# Nanobody mutations against a putative polyhydroxyalkanoic acid system protein from Nannocystis

Target sequence, possibly a single domain of the protein: MPKINLSRNHSLEPAVIKERITTLGAKLQEKYQAKTSWADDRTLNVKGTGVEGKLVISDNKVDVNLDLGFMLTPLKGKIEETLGKELEKLTAAS

Starting nanobody (VHH), numbered sequentially along the chain: QVQLVEYGGGSVQAGGYLRLSCVASGSISSIVSMGWYRQAPGKERELVASINSGGATNYADSVKGRFTISRDNAKNTVYLQMNSLKPEDTAVYYCAAAYYGGVPRFYWGQGTQVTVSS

Predicted starting complex, target first:
């Protein structure tokens, strides 16, 4: 299973970064037909046929850990690039 | 944007056959691969078969030797020939497409019911 593992630092307040990660989850739902649910205040589970994993908030960073299904495997690099840009935008201080 | 429409579902006795088709429209030049998933009641969708732009195919173990995926590029259509059908093949069958037109996406059709009675 191809894996995407990304990490970005943040200095945002807990409620702010949670809202930003909720937005990232909504983009995964729209693009890949995945569903998201919060396991607790820090872990957003991602479940779907083509993309599955979690988005994890720490005090000073966010980690994205996703497995790609078979049909999205050829797009791993493009998905990783797109997610990295989105995560950088959403973790930015301004 | 891409639309996928499935055709060919229906009811058949065990041991019978059906042929599904999926017609793609819209920005079809950006489709990287197409395939079929199925979802039985109370279960998650599972990959049945896929075919990429180079013609390479992949099949779930449960359908190997019974199902064949094929493509007609002139018609933008992907087919699933389903032979030796079993009651456990009963499901909604969904066409799916992996897409890259600058942003990666995963598209689905609305699904077509296949029912195999014993």

All structures and binding effects here are computed estimates, which only experiments could confirm.

## Round 1: P104R/F106W

The CDR3 mutations P104R/F106W greatly reduced predicted binding relative to the starting nanobody, which remained the parent sequence. Binder P104 had rested against target Y32, K78, I79 and T82, and binder F106 against target Y32, G50, M71 and L72. The variant could not be placed reliably on the target, so its contacts offered no explanation.

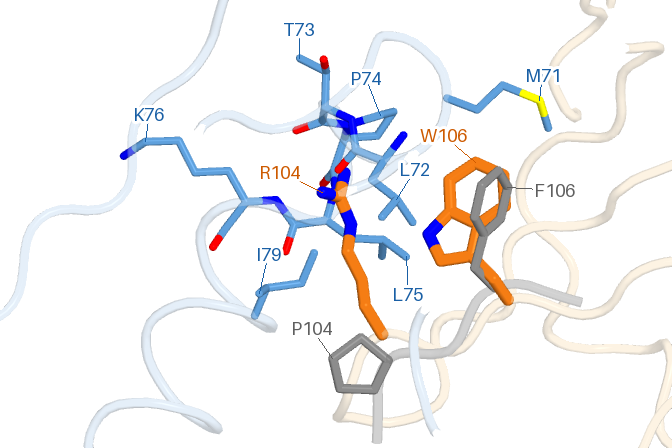
P104R/F106W overlaid on the parent pose near target M71, L75 and I79, with old side chains gray, new ones orange and target residues blue. Only one of the repeated predictions is pictured each time, with dashes for its possible hydrogen bonds; the discussion ignores those that don't recur across predictions.

## Round 2: Y100W/F106I

Y100W/F106I, also in CDR3, was expected to reduce affinity and was dropped. Tryptophan kept the tyrosine's contacts with target L75 and K78. Isoleucine reached target T49 but lost Y32, G50 and M71, and its backbone hydrogen bond moved from target K31 to Q33. Losing the broad aromatic face at 106 may have been the cost.

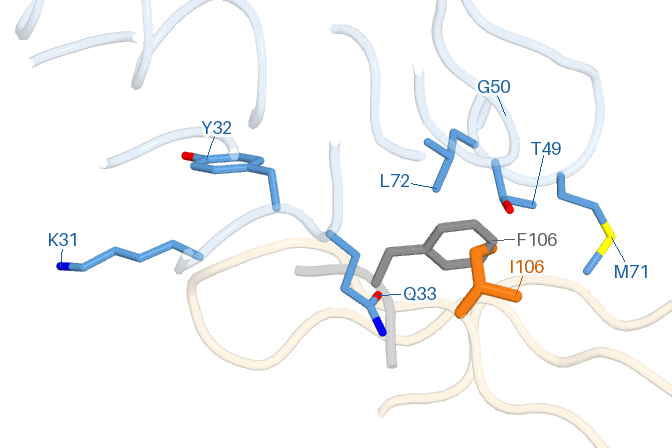
F106I beside target Y32, Q33, T49 and L72.

## Round 3: S50K/Y99E

Predicted binding fell with S50K/Y99E, leaving the parent sequence in place. In CDR2, lysine touched target M71 as serine had, while CDR3 position 99 still only grazed target L75. A long, charged side chain may suit the nonpolar methionine poorly, although neither mutation was tested alone.

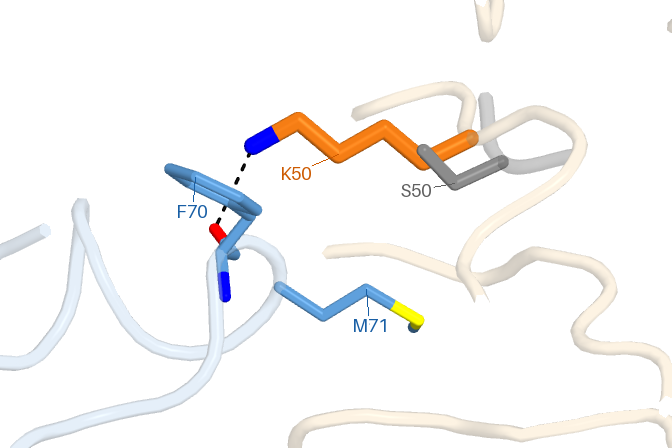
S50K beside target F70 and M71.

## Round 4: S29E/Y100F

S29E/Y100F reduced predicted binding and was not kept. CDR1 position 29 made no lasting contact in either form, and phenylalanine at 100 still lay against target L75 and K78. Elsewhere, binder R105 lost its salt bridge to target E30, suggesting an indirect effect on CDR3.

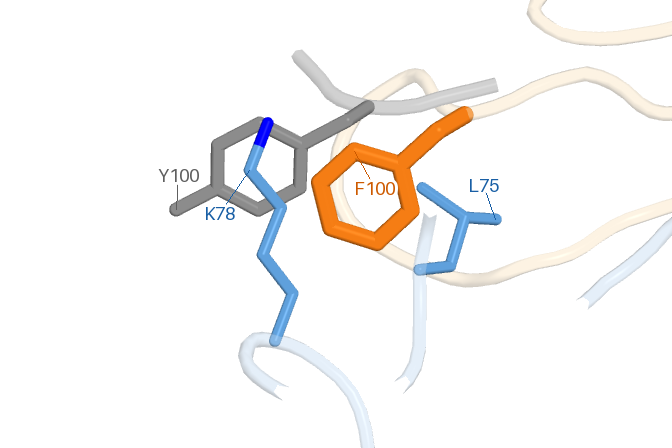
Y100F against target L75 and K78.

## Round 5: S50F/A96R

A large drop in predicted affinity ruled out S50F/A96R. The small residues at CDR2 position 50 and CDR3 position 96 had both touched target M71. No dependable model of the new complex emerged, so crowding of that methionine by two bulky replacements was only a plausible guess.

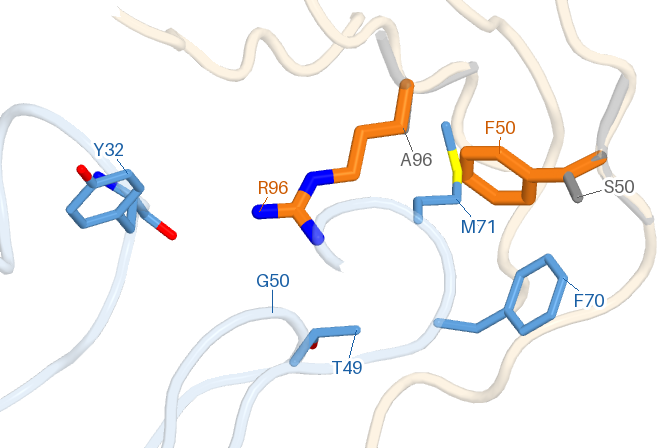
S50F/A96R overlaid on the parent pose near target T49, F70 and M71.

## Round 6: A98V/P104D

The CDR3 pair A98V/P104D was expected to reduce affinity sharply and was discarded. Valine made fuller contact than alanine with target M71, L72 and L75. Aspartate formed a salt bridge with target K78 but gave up the proline's contacts with target Y32, I79 and T82. The charge pair probably could not repay that lost packing.

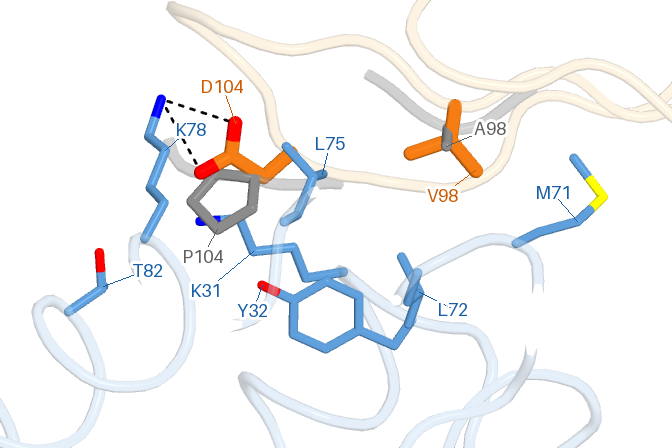
A98V/P104D among target Y32, M71, L75 and K78.

## Round 7: A96D/R105V

With A96D/R105V in CDR3, predicted binding was greatly reduced, and the parent sequence stood. Aspartate placed a charge against target M71, where alanine had offered a methyl group. Valine removed the arginine's salt bridge to target E30 and only brushed target K31 and Y32. Either change could have been costly.

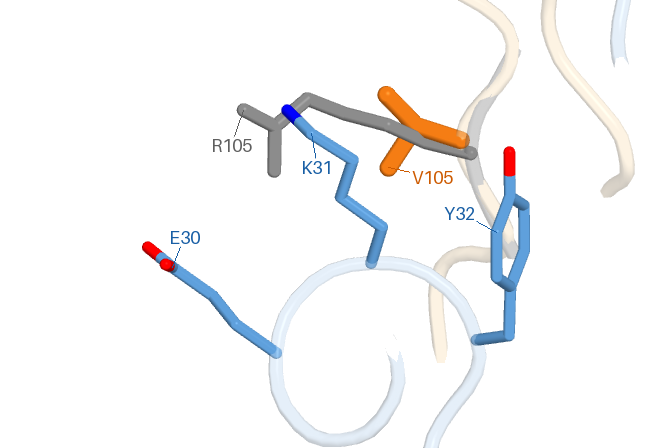
R105V near target E30, K31 and Y32.

## Round 8: M34F/A98V

M34F/A98V left predicted binding essentially unchanged and was not adopted. CDR1 position 34 stayed at the fringe of target M71, while valine at 98 turned glancing contacts with target M71 and L72 into closer packing. Binder P104 lost touch with target K78 and I79, which may have offset that gain.

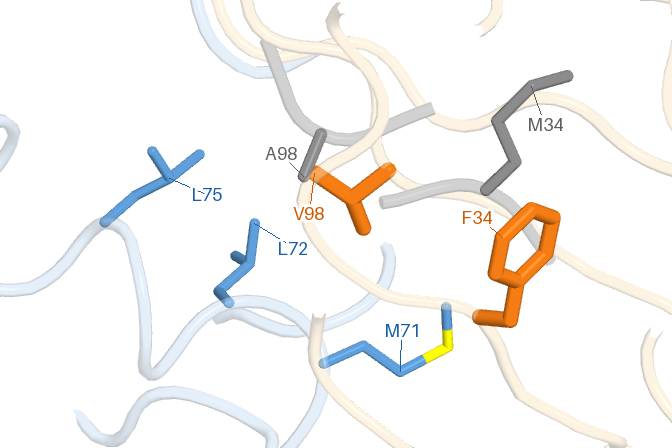
M34F/A98V near target M71, L72 and L75.

## Round 9: S33A/S50V

S33A/S50V was set aside after a steep fall in predicted binding. CDR1 position 33 only skimmed target M71 before and after, while valine at 50 added target F70 to its M71 contact. Binder L47 lost its own contact with that methionine. The branched valine or the missing hydroxyls may have mattered, but the contacts did not explain so large an effect.

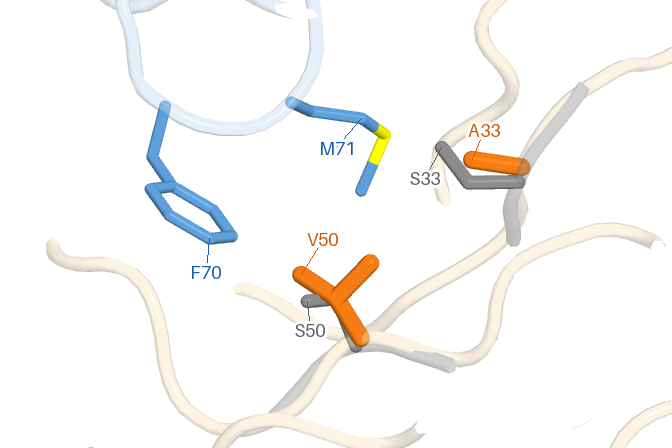
S33A/S50V beside target F70 and M71.

## Round 10: S50A/Y100L

Expected affinity held about level with S50A/Y100L, so the parent sequence was retained. Alanine at 50 reached target F70 as well as M71, and leucine preserved the tyrosine's contacts with target L75 and K78. In this pairing, at least, position 100 seemed not to require a ring.

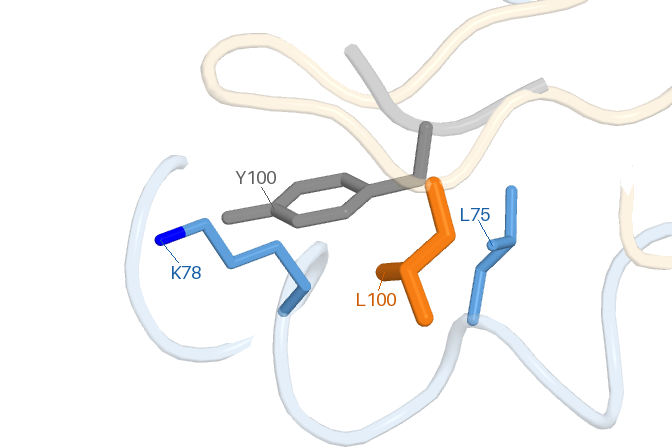
Y100L against target L75 and K78.

## Round 11: N52I/A56G

The CDR2 mutations N52I/A56G reduced predicted binding and went no further. Neither position engaged the target consistently, before or after. Binder P104 lost its contact with target K78, but the cause of the decline remained unclear.

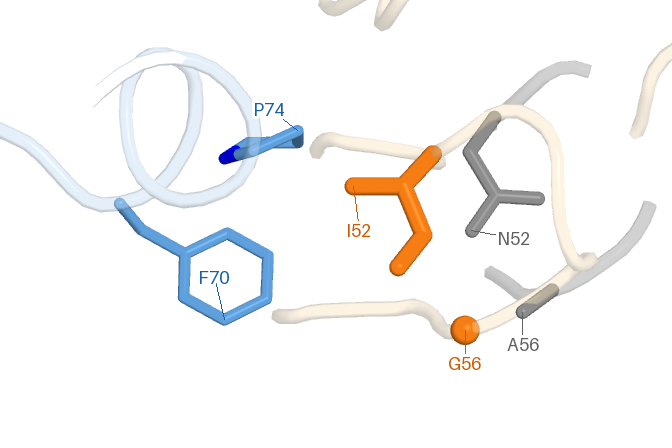
N52I/A56G with target F70 and P74.

## Round 12: A56S/Y100F

A56S/Y100F was expected to reduce affinity and was rejected. Binder position 56 remained out of contact, and phenylalanine kept the packing on target L75 and K78. As in round 4, the salt bridge from binder R105 to target E30 disappeared. The repetition cast suspicion on Y100F without isolating it.

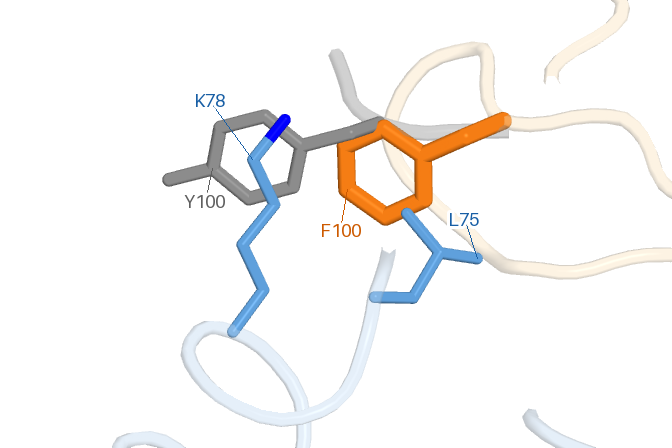
Y100F beside target L75 and K78.

## Round 13: N52L/P104M

N52L/P104M improved predicted binding, and the variant became the parent sequence. Where asparagine had made no stable contact, the CDR2 leucine lay against target F70, M71, T73 and P74, a largely nonpolar helical patch. In CDR3, methionine kept the proline's contact with target Y32 and exchanged target K78, I79 and T82 for L72 and L75.

It also formed a backbone-to-backbone hydrogen bond with target K31, perhaps helped by the amide hydrogen that proline lacks. Both mutations plausibly contributed, outweighing lost contacts such as that of binder A96 with target M71.

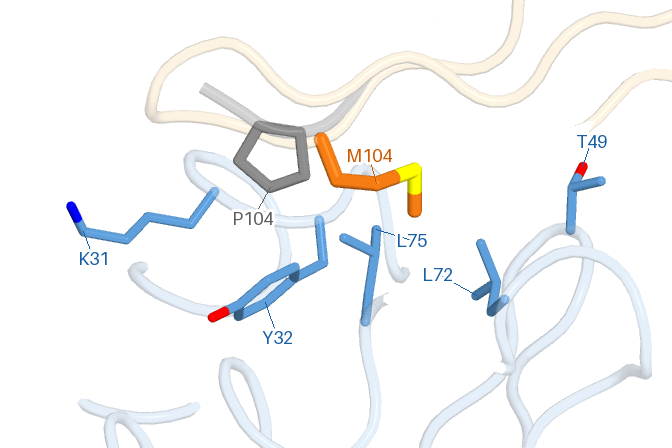
P104M near target K31, Y32, L72 and L75, with the previous binder overlaid on the new pose.

## Round 14: G101A/V103Y

G101A/V103Y, in CDR3, was expected to enhance affinity and joined the parent sequence. Position 101 still had no persistent target contact, and tyrosine leaned on target K31 as valine had. The contacts did not account for the gain, though alanine might stiffen the loop and a ring might cover more of the lysine's hydrocarbon stem.

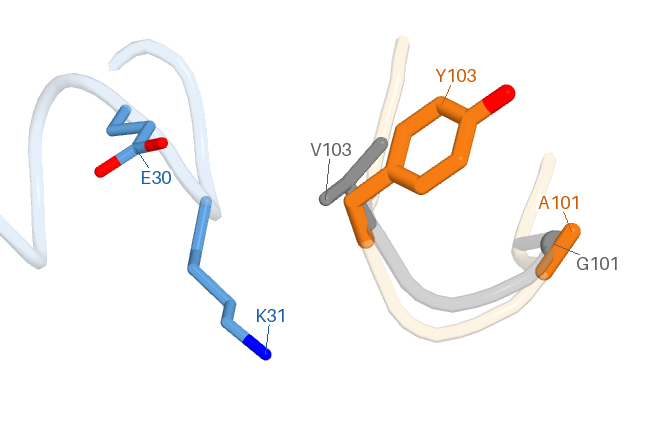
G101A/V103Y near target E30 and K31.

## Round 15: M104Y/F106V

Predicted binding dropped steeply with M104Y/F106V, and neither mutation was kept. Tyrosine preserved the methionine's contacts and added a hydrogen bond to the backbone of target T49. Binder F106 had by now settled against target T49, M71 and L72, and of these valine reached only T49. As in round 2, a smaller, nonaromatic residue at 106 was a likely liability.

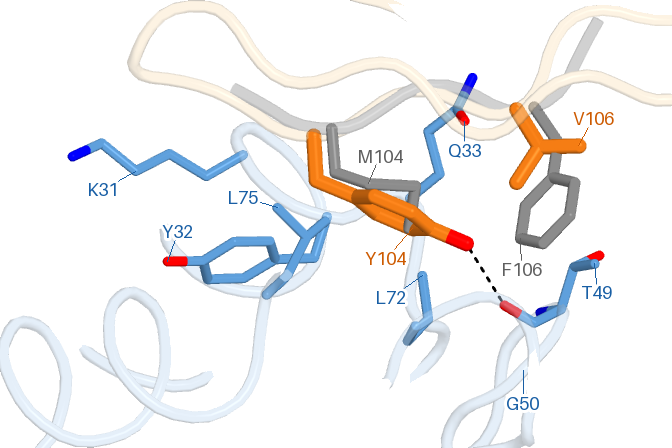
M104Y/F106V among target Y32, T49, L72 and L75.

## Round 16: G35N/Y103H

G35N/Y103H was expected to reduce affinity greatly, so the parent sequence stayed. In CDR1, glycine had skirted target M71, whereas asparagine met target P74. Histidine at 103 kept little of the tyrosine's contact with target K31. The nanobody shifted and binder S33 lost its hydrogen bond to the target M71 backbone, possibly because position 35 had little room for a side chain.

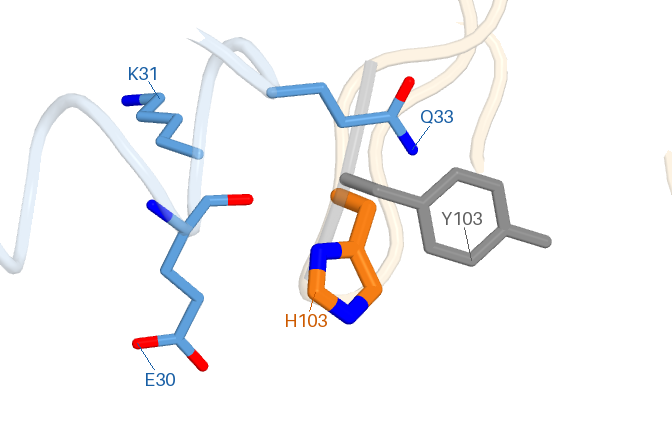
Y103H near target E30, K31 and Q33, with the previous binder overlaid on the new pose.

## Round 17: S33Y/L52G

S33Y/L52G strongly reduced predicted binding and was dropped. Glycine erased the leucine's packing on target F70, M71, T73 and P74. Tyrosine at 33 still hydrogen-bonded to the target M71 backbone, but lay against target P74 and L75 in a displaced pose. Both the lost leucine and the added bulk could have unseated the binder.

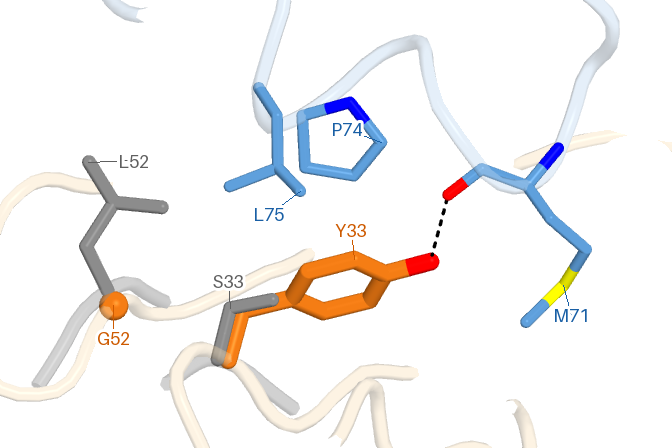
S33Y/L52G near target M71, P74 and L75, with the previous binder overlaid on the new pose.

## Round 18: A98V/F106W

Predicted binding improved with A98V/F106W, and both mutations were kept. Valine pressed against target M71 and L72, which alanine had hardly reached. Tryptophan retained the phenylalanine's packing on target T49, M71 and L72 and its backbone hydrogen bond to target Q33. It added a hydrogen bond to the target T49 backbone, presumably through its indole NH.

Both mutations had appeared in discarded variants, so their value may have depended on their partners or on the remodelled CDR3 interface.

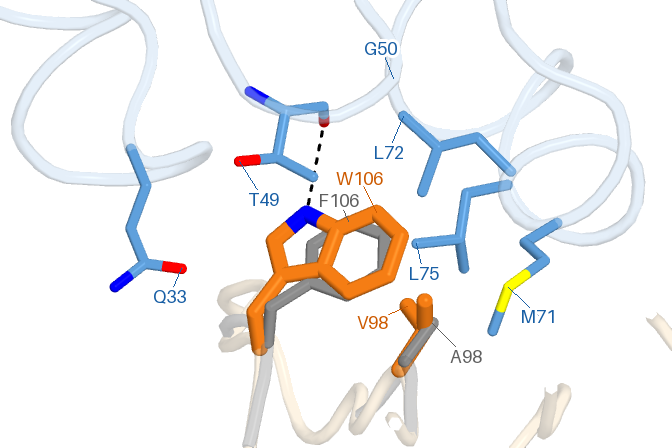
A98V/F106W among target Q33, T49, M71 and L72.

## The design carrying N52L/A98V/G101A/V103Y/P104M/F106W

The best design combined rounds 13, 14 and 18, and its predicted binding was greatly improved over the starting nanobody.

Final sequence: QVQLVEYGGGSVQAGGYLRLSCVASGSISSIVSMGWYRQAPGKERELVASILSGGATNYADSVKGRFTISRDNAKNTVYLQMNSLKPEDTAVYYCAAVYYAGYMRWYWGQGTQVTVSS

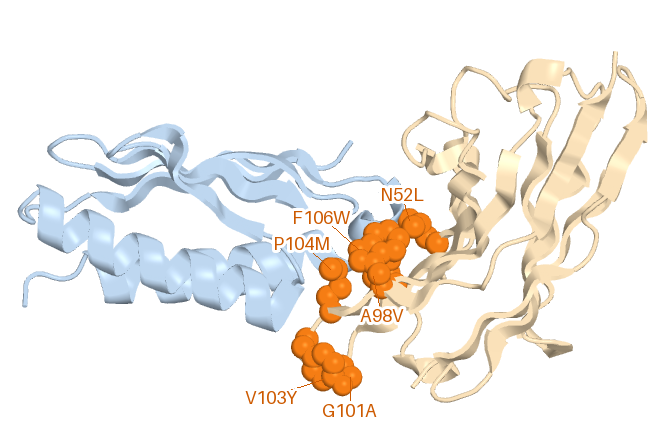
The final complex, with the target pale blue, the binder pale orange and the mutated side chains as orange spheres.

## What the predictions favored

The predictions favored nonpolar cover for the target's helical stretch from F70 to L75, supplied chiefly by binder L52, V98, M104 and W106, with support from V32 and Y100. Hydrogen bonds involving backbone atoms framed this patch, linking binder S33 to target M71, binder M104 to target K31, binder R105 to target E30, and binder W106 to target Q33 and T49.

On the binder, the preferred pattern was a large aromatic at 106, uncharged hydrophobic side chains at 52, 98 and 104, tyrosine at 103 and arginine at 105. Positions 33, 35 and 50 fared best when small, and position 100 as tyrosine or possibly leucine. Because mutations came in pairs, these individual preferences remained inferences. The changes to avoid appeared to be charge or bulk at binder 50 and 96 beside target M71, charge at binder 104, and trimming the side chains at binder 52 or 106.